# Interface edits in a minibinder against antitoxin HipB

The target is the bacterial antitoxin HipB.

Target sequence: MLITSPKQLGIYLRDVRRNQRRNQTKVGDIVGLKQTTVSKLERDPTSSSIESLMRLLSSLDLELHIQDKAVSREQAKLRDPDDW

Starting binder: PKHYNLYDLLDGLDEDVLEAFIEQAKDYPAAHRSARRLLERYRNGLIESLDEENVEFRIEPPPPPPN

Computed backbone of the complex, before any changes:
């Protein structure tokens, strides 16, 4: 999933957690986050620390990637033209 | 100090923020590897800036665990 805003991220995280049928307390306990921290991340992650975000992602079995937009636009083929 | 929030990462990424994120992400292989690759490309002149014009954030499920 491409992240374009913190609000979209929070909505996505809540949806993933609900699909796993876990409550906020359970998800947080796995990685040492309080229920209130998980709730804040889902509603408005903007002010949350990167560590809290990464812990929540780990608990939900998700990974964060930071990359060049040119790389992510199907350019894996173009970035390495000697494939052709 | 070294604790950047999500806003700092998404809105105003620069070399210093990226280096700090790489250090914080050591325990998260996907984030660490992708961030290191991005920094290397920037330093080698393959990316002219770390602005939101050139950088994106993705959240994806990991591959199945090997164990």
């Amino acid at each position: 999933m491409l992240i374009t805003s913190p609000k979209q991220l929070g909505i996505y995280l809540r949806d993933v957690r609900r699909n796993q049928r876990r409550n906020q307390t359970k998800v947080g306990d796995i990685v040492g986050l309080k229920q209130t921290t998980v709730s804040k991340l889902e509603r408005d992650p903007t002010s949350s620390s990167i560590e809290s975000l990464m812990r929540l992602l780990s608990s939900l079995d998700l990974e964060l990637h930071i990359q060049d937009k040119a790389v992510s636009r199907e350019q894996a083929k173009l970035r390495d033209p000697d494939d052709w | 100090p070294k604790h950047y929030n999500l806003y700092d990462l998404l809105d105003g990424l620069d070399e210093d923020v990226l280096e700090a994120f790489i250090e914080q992400a050591k325990d998260y292989p996907a984030a660490h590897r992708s961030a290191r690759r991005l920094l290397e490309r920037y330093r080698n002149g393959l990316i002219e800036s770390l602005d939101e014009e050139n950088v994106e954030f993705r959240i994806e499920p990991p591959p199945p665990p090997p164990n």

All structures and effects on binding described here are computed, not measured.

## The target's strand and adjoining hydrophobic surface

The first design, L9F+S34T+L38I+I47Y, scores far below the starting binder, which remains the parent. In the parent, binder Leu9, Ser34 and Leu38 gather around target Ile66, and Ile47 rests against target Asp68. The edited binder cannot be placed reliably. Added bulk or branching may crowd this patch, but no single edit can be blamed.

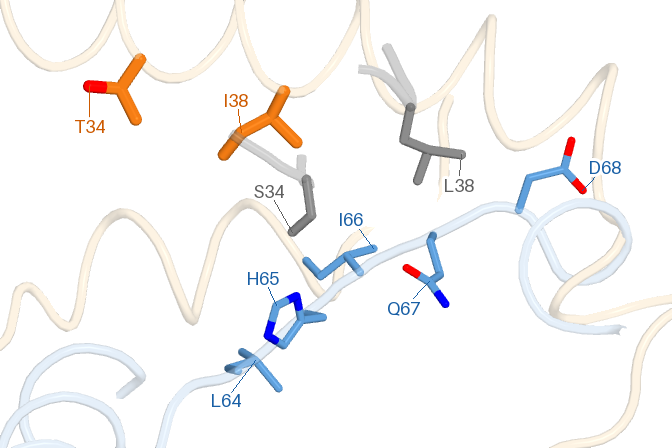
S34T and L38I on the parent's pose near target Leu64 to Asp68, with old side chains gray, new ones orange and target residues blue. Only one of the repeated predictions is pictured each time, with dashes for its possible hydrogen bonds; only those that persist from model to model count as bonds in the text.

With L38I+E40R+F57W+P62E, computed binding goes up, and this design becomes the parent. Binder Ile38 adds target Gln67 to its contacts with Ile66 and Asp68. Binder Trp57 keeps the phenylalanine's partners, target Ile3, Leu64 and Ile66, and its larger ring may cover them better. Binder Glu62 gains a backbone hydrogen bond to target Asp61, although its charge lies near both Asp61 and Glu63. Binder position 40 makes no lasting contact.

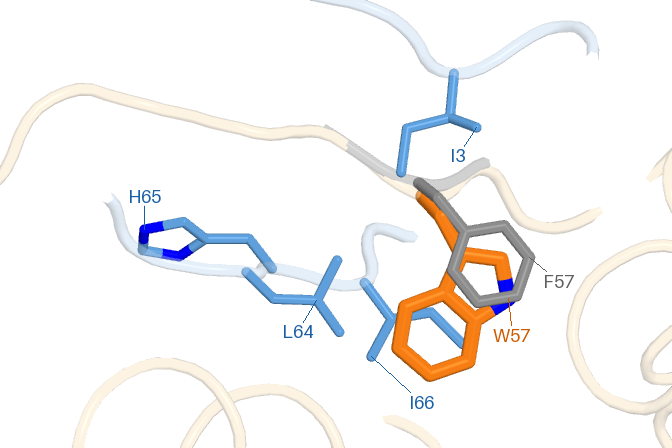
F57W beside target Ile3, Leu64, His65 and Ile66.

A30G+N54H+I59D is predicted to be strongly deleterious, and no dependable pose emerges. The parent's Ile59 sits among target Met1, Ile3, Leu9, Tyr12, Leu57, Leu62 and Leu64. Burying a carboxylate in that hydrophobic pocket is the likeliest cost, though the other edits could disturb packing against target Glu63 and a backbone bond to Lys69.

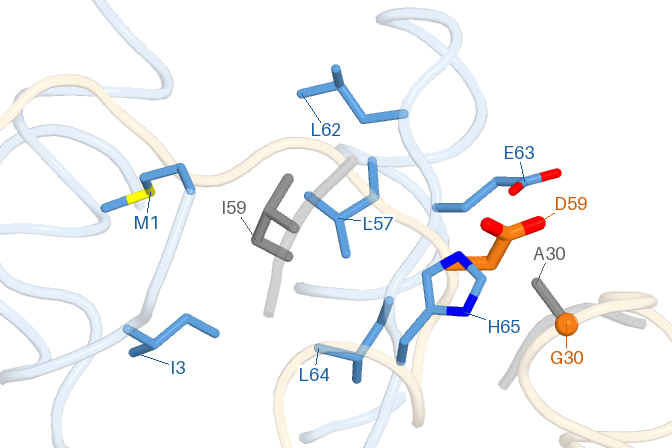
I59D and A30G on the parent's pose, near target Met1, Ile3, Leu57 and Leu62 to His65.

Predicted affinity is lower for L6F+R37Q+V55W+E56F. Binder Leu6 touches target Pro6, Leu9 and Pro45 and forms a backbone hydrogen bond with Ser48. Phenylalanine reaches target Ile3, Ile50 and Leu53 but gives up that bond and both prolines, suggesting that the first helix seats less well. Binder positions 55 and 56 keep their contacts, and Gln37 only grazes the target.

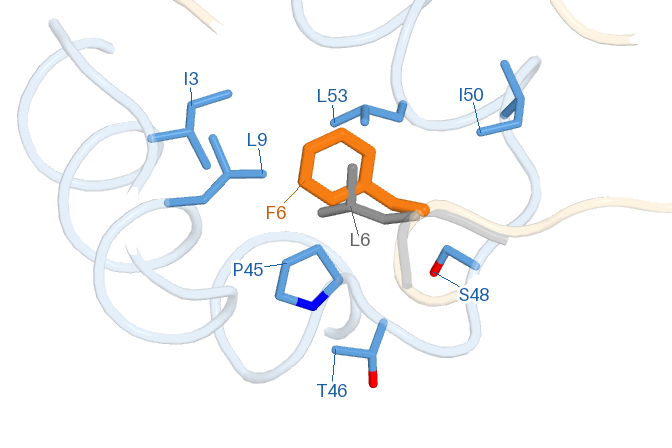
L6F among target Ile3, Leu9, Pro45, Ser48, Ile50 and Leu53.

A35Q+I38E+R41V is much less likely to bind, by the model. With no trustworthy pose, the explanation rests on the parent, where binder Arg41 forms a salt bridge with target Asp68 and Ile38 lies against the same residue. Removing the positive charge and adding a nearby acid plausibly turns attraction into repulsion.

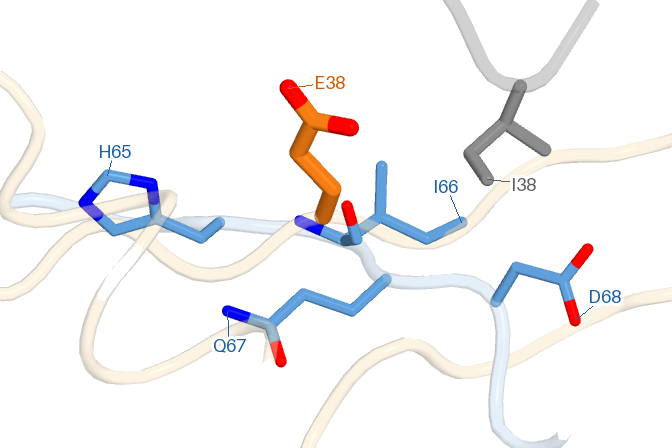
I38E on the parent's pose beside target His65 to Asp68.

## The target's loops and strand edges

Computed binding falls sharply with Y7T+N54E+R58D, and the binder's placement is uncertain. In the parent, binder Tyr7, Asn54 and Arg58 make backbone hydrogen bonds to target Thr46, Lys69 and His65, respectively. Such bonds need no particular side chain, so the loss may reflect reduced packing against target Thr46, Leu2 and Gln67, or aspartate's poor fit in a strand.

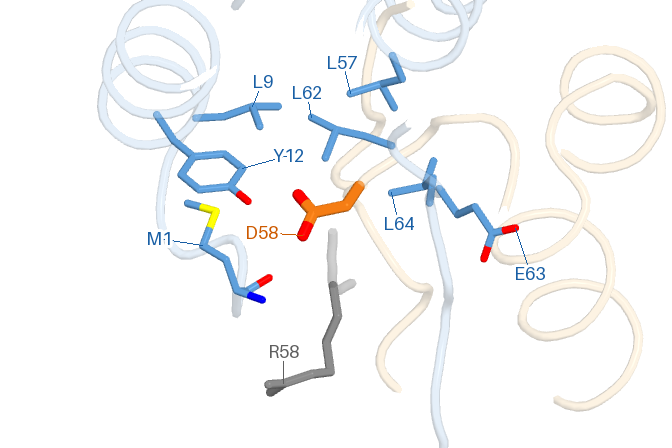
R58D on the parent's pose, with target Met1, Leu9, Tyr12, Leu57 and Leu62 to Leu64.

N5T+D11M+L46R+N67Q is predicted to be beneficial and is carried forward. Binder Thr5 lies against target Ser47, as the asparagine does, while Arg46 gains a salt bridge to target Asp83. Binder positions 11 and 67 have no stable contact before or after. Elsewhere, binder Leu6 picks up target Leu53, and Trp57 picks up target His65. Either the charge pair or the added packing could contribute.

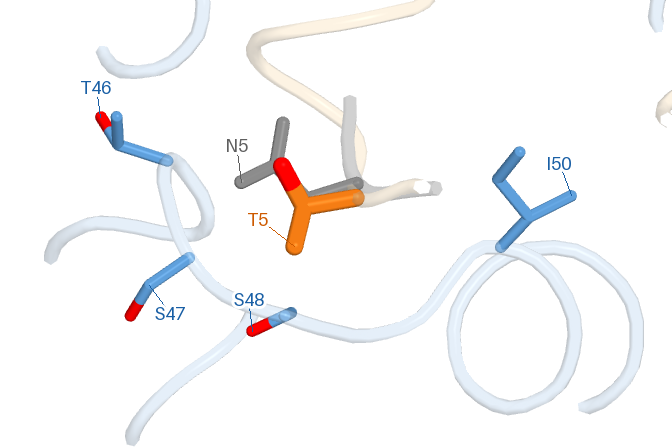
N5T beside target Thr46, Ser47, Ser48 and Ile50.

K2P+I47V+E62A scores above the parent and replaces it. Binder Ala62 preserves the backbone bond to target Asp61 while removing a negative charge beside Asp61 and Glu63, which probably relieves repulsion. Binder Val47 still meets target Asp68, and Pro2 stays off the interface. Binder Met11 now touches target Pro6, and binder Leu6 trades target Leu9 for Ser48 and Ile50, so the gain may be shared.

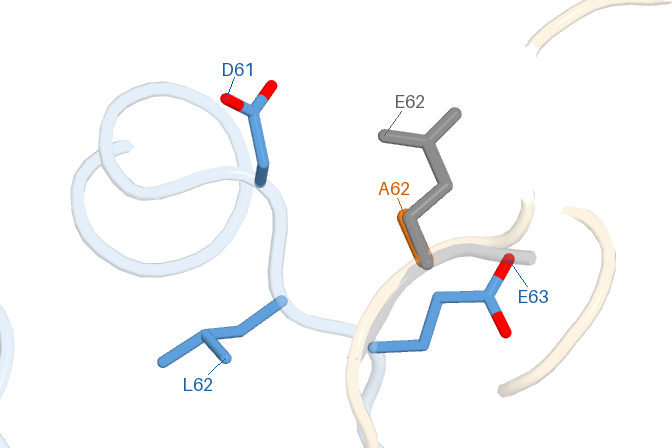
E62A next to target Asp61, Leu62 and Glu63.

For S34D+E56D+R58Q+I59V, predicted affinity is far lower. The pose shifts, and binder positions 34, 56 and 58 lose their hydrogen bonds to the backbone of target Ile66, Gln67 and His65. Binder Val59 is out of the hydrophobic pocket, merely brushing target Asp15. The edits seem to undermine strand pairing and its anchor together.

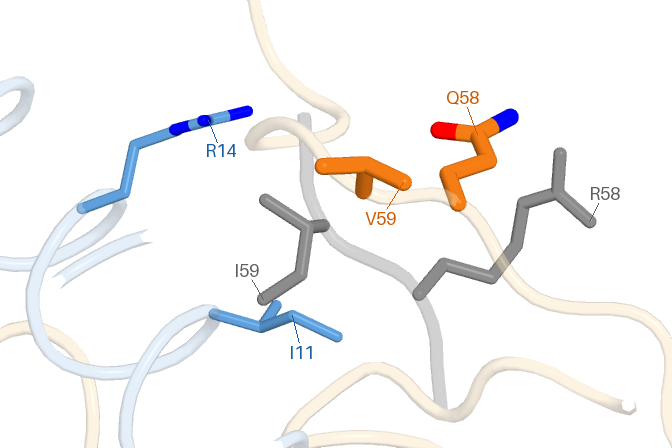
I59V and R58Q, with the parent laid onto the new pose, near target Ile11 and Arg14.

T5Y+L6V+V47N+W57I is less likely to bind, by the model. Binder Val6 no longer reaches target Ile50, and Ile57 retains only Leu64 of the tryptophan's packing partners on the target. Binder Tyr5 stays on target Ser47, and Asn47 gains a hydrogen bond to target Asp68, apparently too little to offset the smaller hydrophobic side chains.

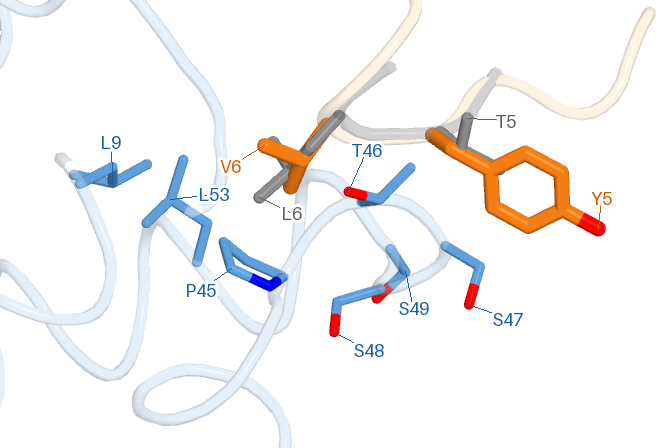
L6V and T5Y near target Leu9, Pro45 to Ser49 and Leu53.

## The paired strands and flanking helices

The design L13Y+E53K+V55R+E60K scores far below the parent. Contacts at the edited sites explain little: binder Arg55 still meets target Ile66, and Lys60 keeps the backbone bond to target Glu63. A charge against the nonpolar Ile66 may be costly, and binder Leu6 and Met11 also lose some packing.

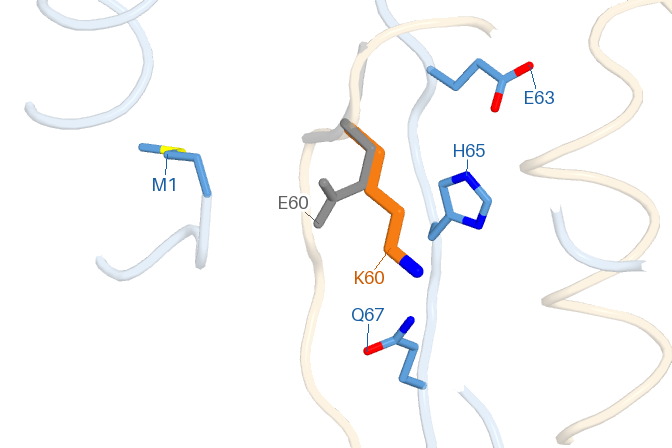
E60K with target Met1, Glu63, His65 and Gln67.

L9K+Y28W+R58Y sends computed binding steeply down. Binder Trp28 adds target Glu51, and Tyr58 exchanges target Met1 for packing against His65 and Gln67. Binder Lys9, however, puts a charged side chain where leucine covers target Ile50, a plausible penalty. Binder Ile59 also loses packing against target Met1 and Leu9.

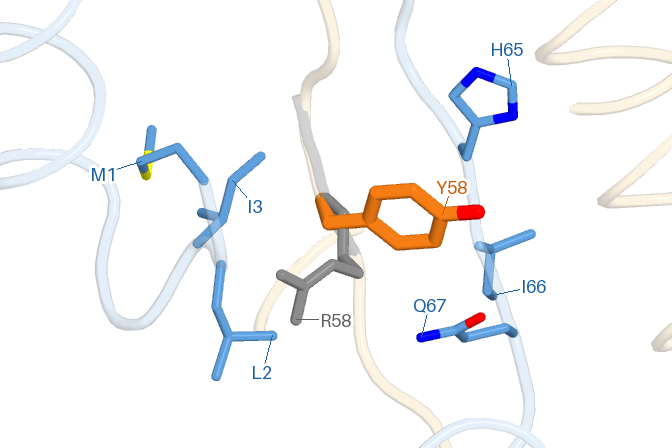
R58Y beside target Met1 to Ile3 and His65 to Gln67.

Y4F+R37E+R41K+E60D is predicted to be highly deleterious. Binder Lys41 keeps the salt bridge to target Asp68 but loses Val71, and Asp60 retains the glutamate's contacts. Binder Phe4 settles against target Ile50, while Gln24 of the binder leaves it, and Glu37 has no steady partner. These modest changes do not account for so large a drop.

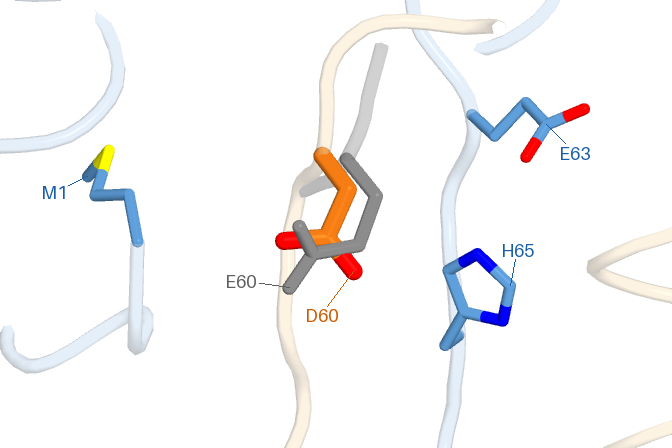
E60D near target Met1, Glu63 and His65.

Predicted affinity is much lower with A35G+I38L+W57Y. Binder Leu38 and Tyr57 each pack only against target Ile66, the former losing Gln67 and Asp68, the latter Ile3, Leu64 and His65, although its backbone bond persists. Thinner packing is a likely cause, and Gly35 may also destabilize the binder's third helix.

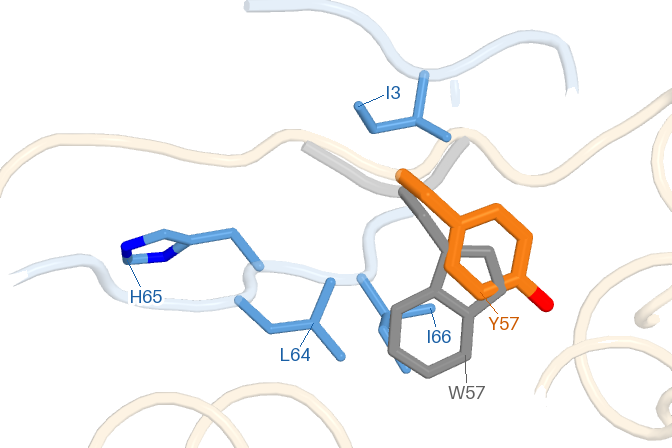
W57Y against target Ile3, Leu64, His65 and Ile66.

By the model, L6W+N54R+E56L+W57V is far less likely to bind. Binder Trp6 spreads onto target Ile3, Pro6, Leu9 and Leu64 but leaves Ile50. Binder Arg54 adds a salt bridge to target Asp68, and Leu56 keeps the existing contacts. Binder Val57, like isoleucine earlier, packs only against target Leu64, so the new contacts may fail to replace the lost ring.

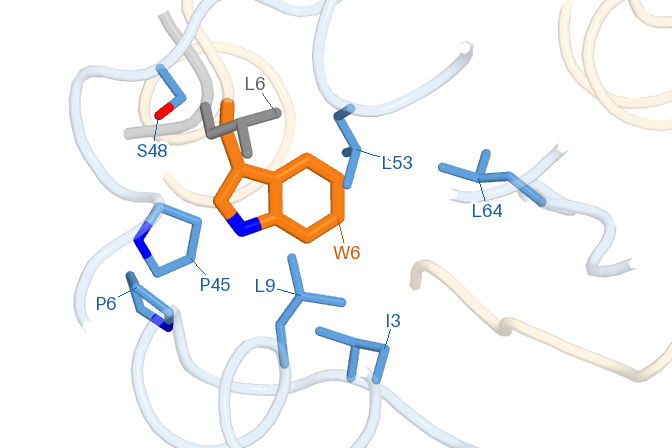
L6W among target Ile3, Pro6, Leu9, Pro45, Ser48, Leu53 and Leu64.

Computed binding goes down with R40E+R46E+W57Y. Binder Tyr57 keeps target Ile3 and Ile66 but again loses Leu64 and His65. Neither binder Arg40 nor Arg46 has a persistent contact in this parent, and nor do the glutamates, so any effect of the charge reversals is presumably indirect.

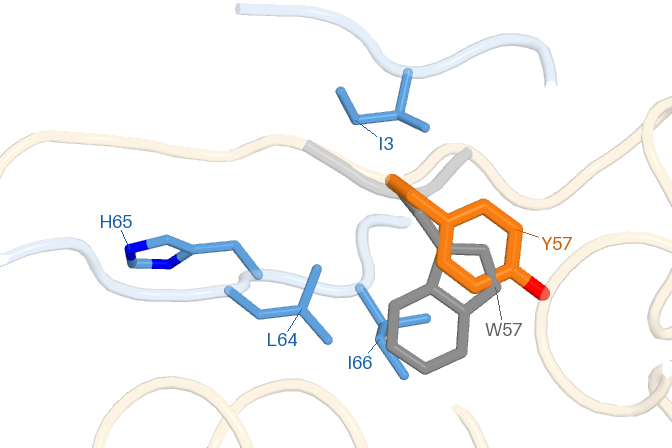
W57Y with target Ile3 and Leu64 to Ile66.

## The interface as a whole

The best design is the parent established by K2P+I47V+E62A, and it scores far above the starting binder, with a confidently predicted interface. Relative to the start, it carries K2P+N5T+D11M+L38I+E40R+L46R+I47V+F57W+P62A+N67Q.

Final binder: PPHYTLYDLLMGLDEDVLEAFIEQAKDYPAAHRSARRILRRYRNGRVESLDEENVEWRIEPAPPPPQ

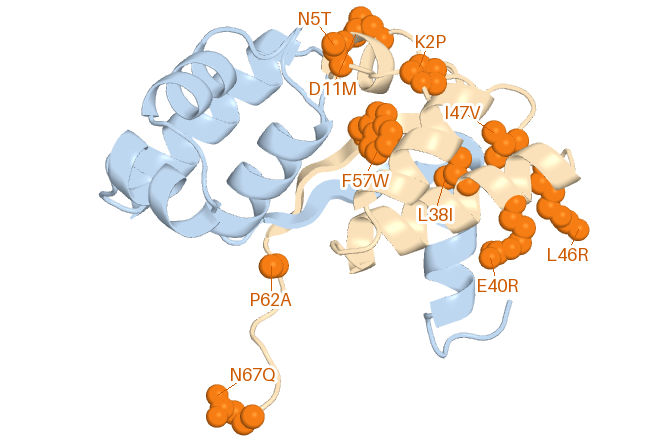
The final complex, with the target pale blue, the binder pale orange and side chains that differ from the start as orange spheres.

Because every design combines edits, preferences at single positions are inferences. The predictions favor a binder strand, Glu56 to Glu60, whose backbone pairs with target Met1 and Ile3 on one side and Glu63, His65 and Gln67 on the other. It is best anchored by a large aromatic, Trp57, over target Ile3, Leu64 and Ile66, and by Ile59 in the hydrophobic pocket.

Around that strand, they favor medium aliphatic side chains at binder Leu6, Leu9 and Ile38, a small hydrogen-bonding Ser34, Arg41 opposite target Asp68, and an uncharged binder residue 62 beside target Asp61 and Glu63. They disfavor charges at binder positions 9, 38, 55 and 59, aspartates within the strand, smaller replacements for Trp57, and either shrinking or enlarging Leu6.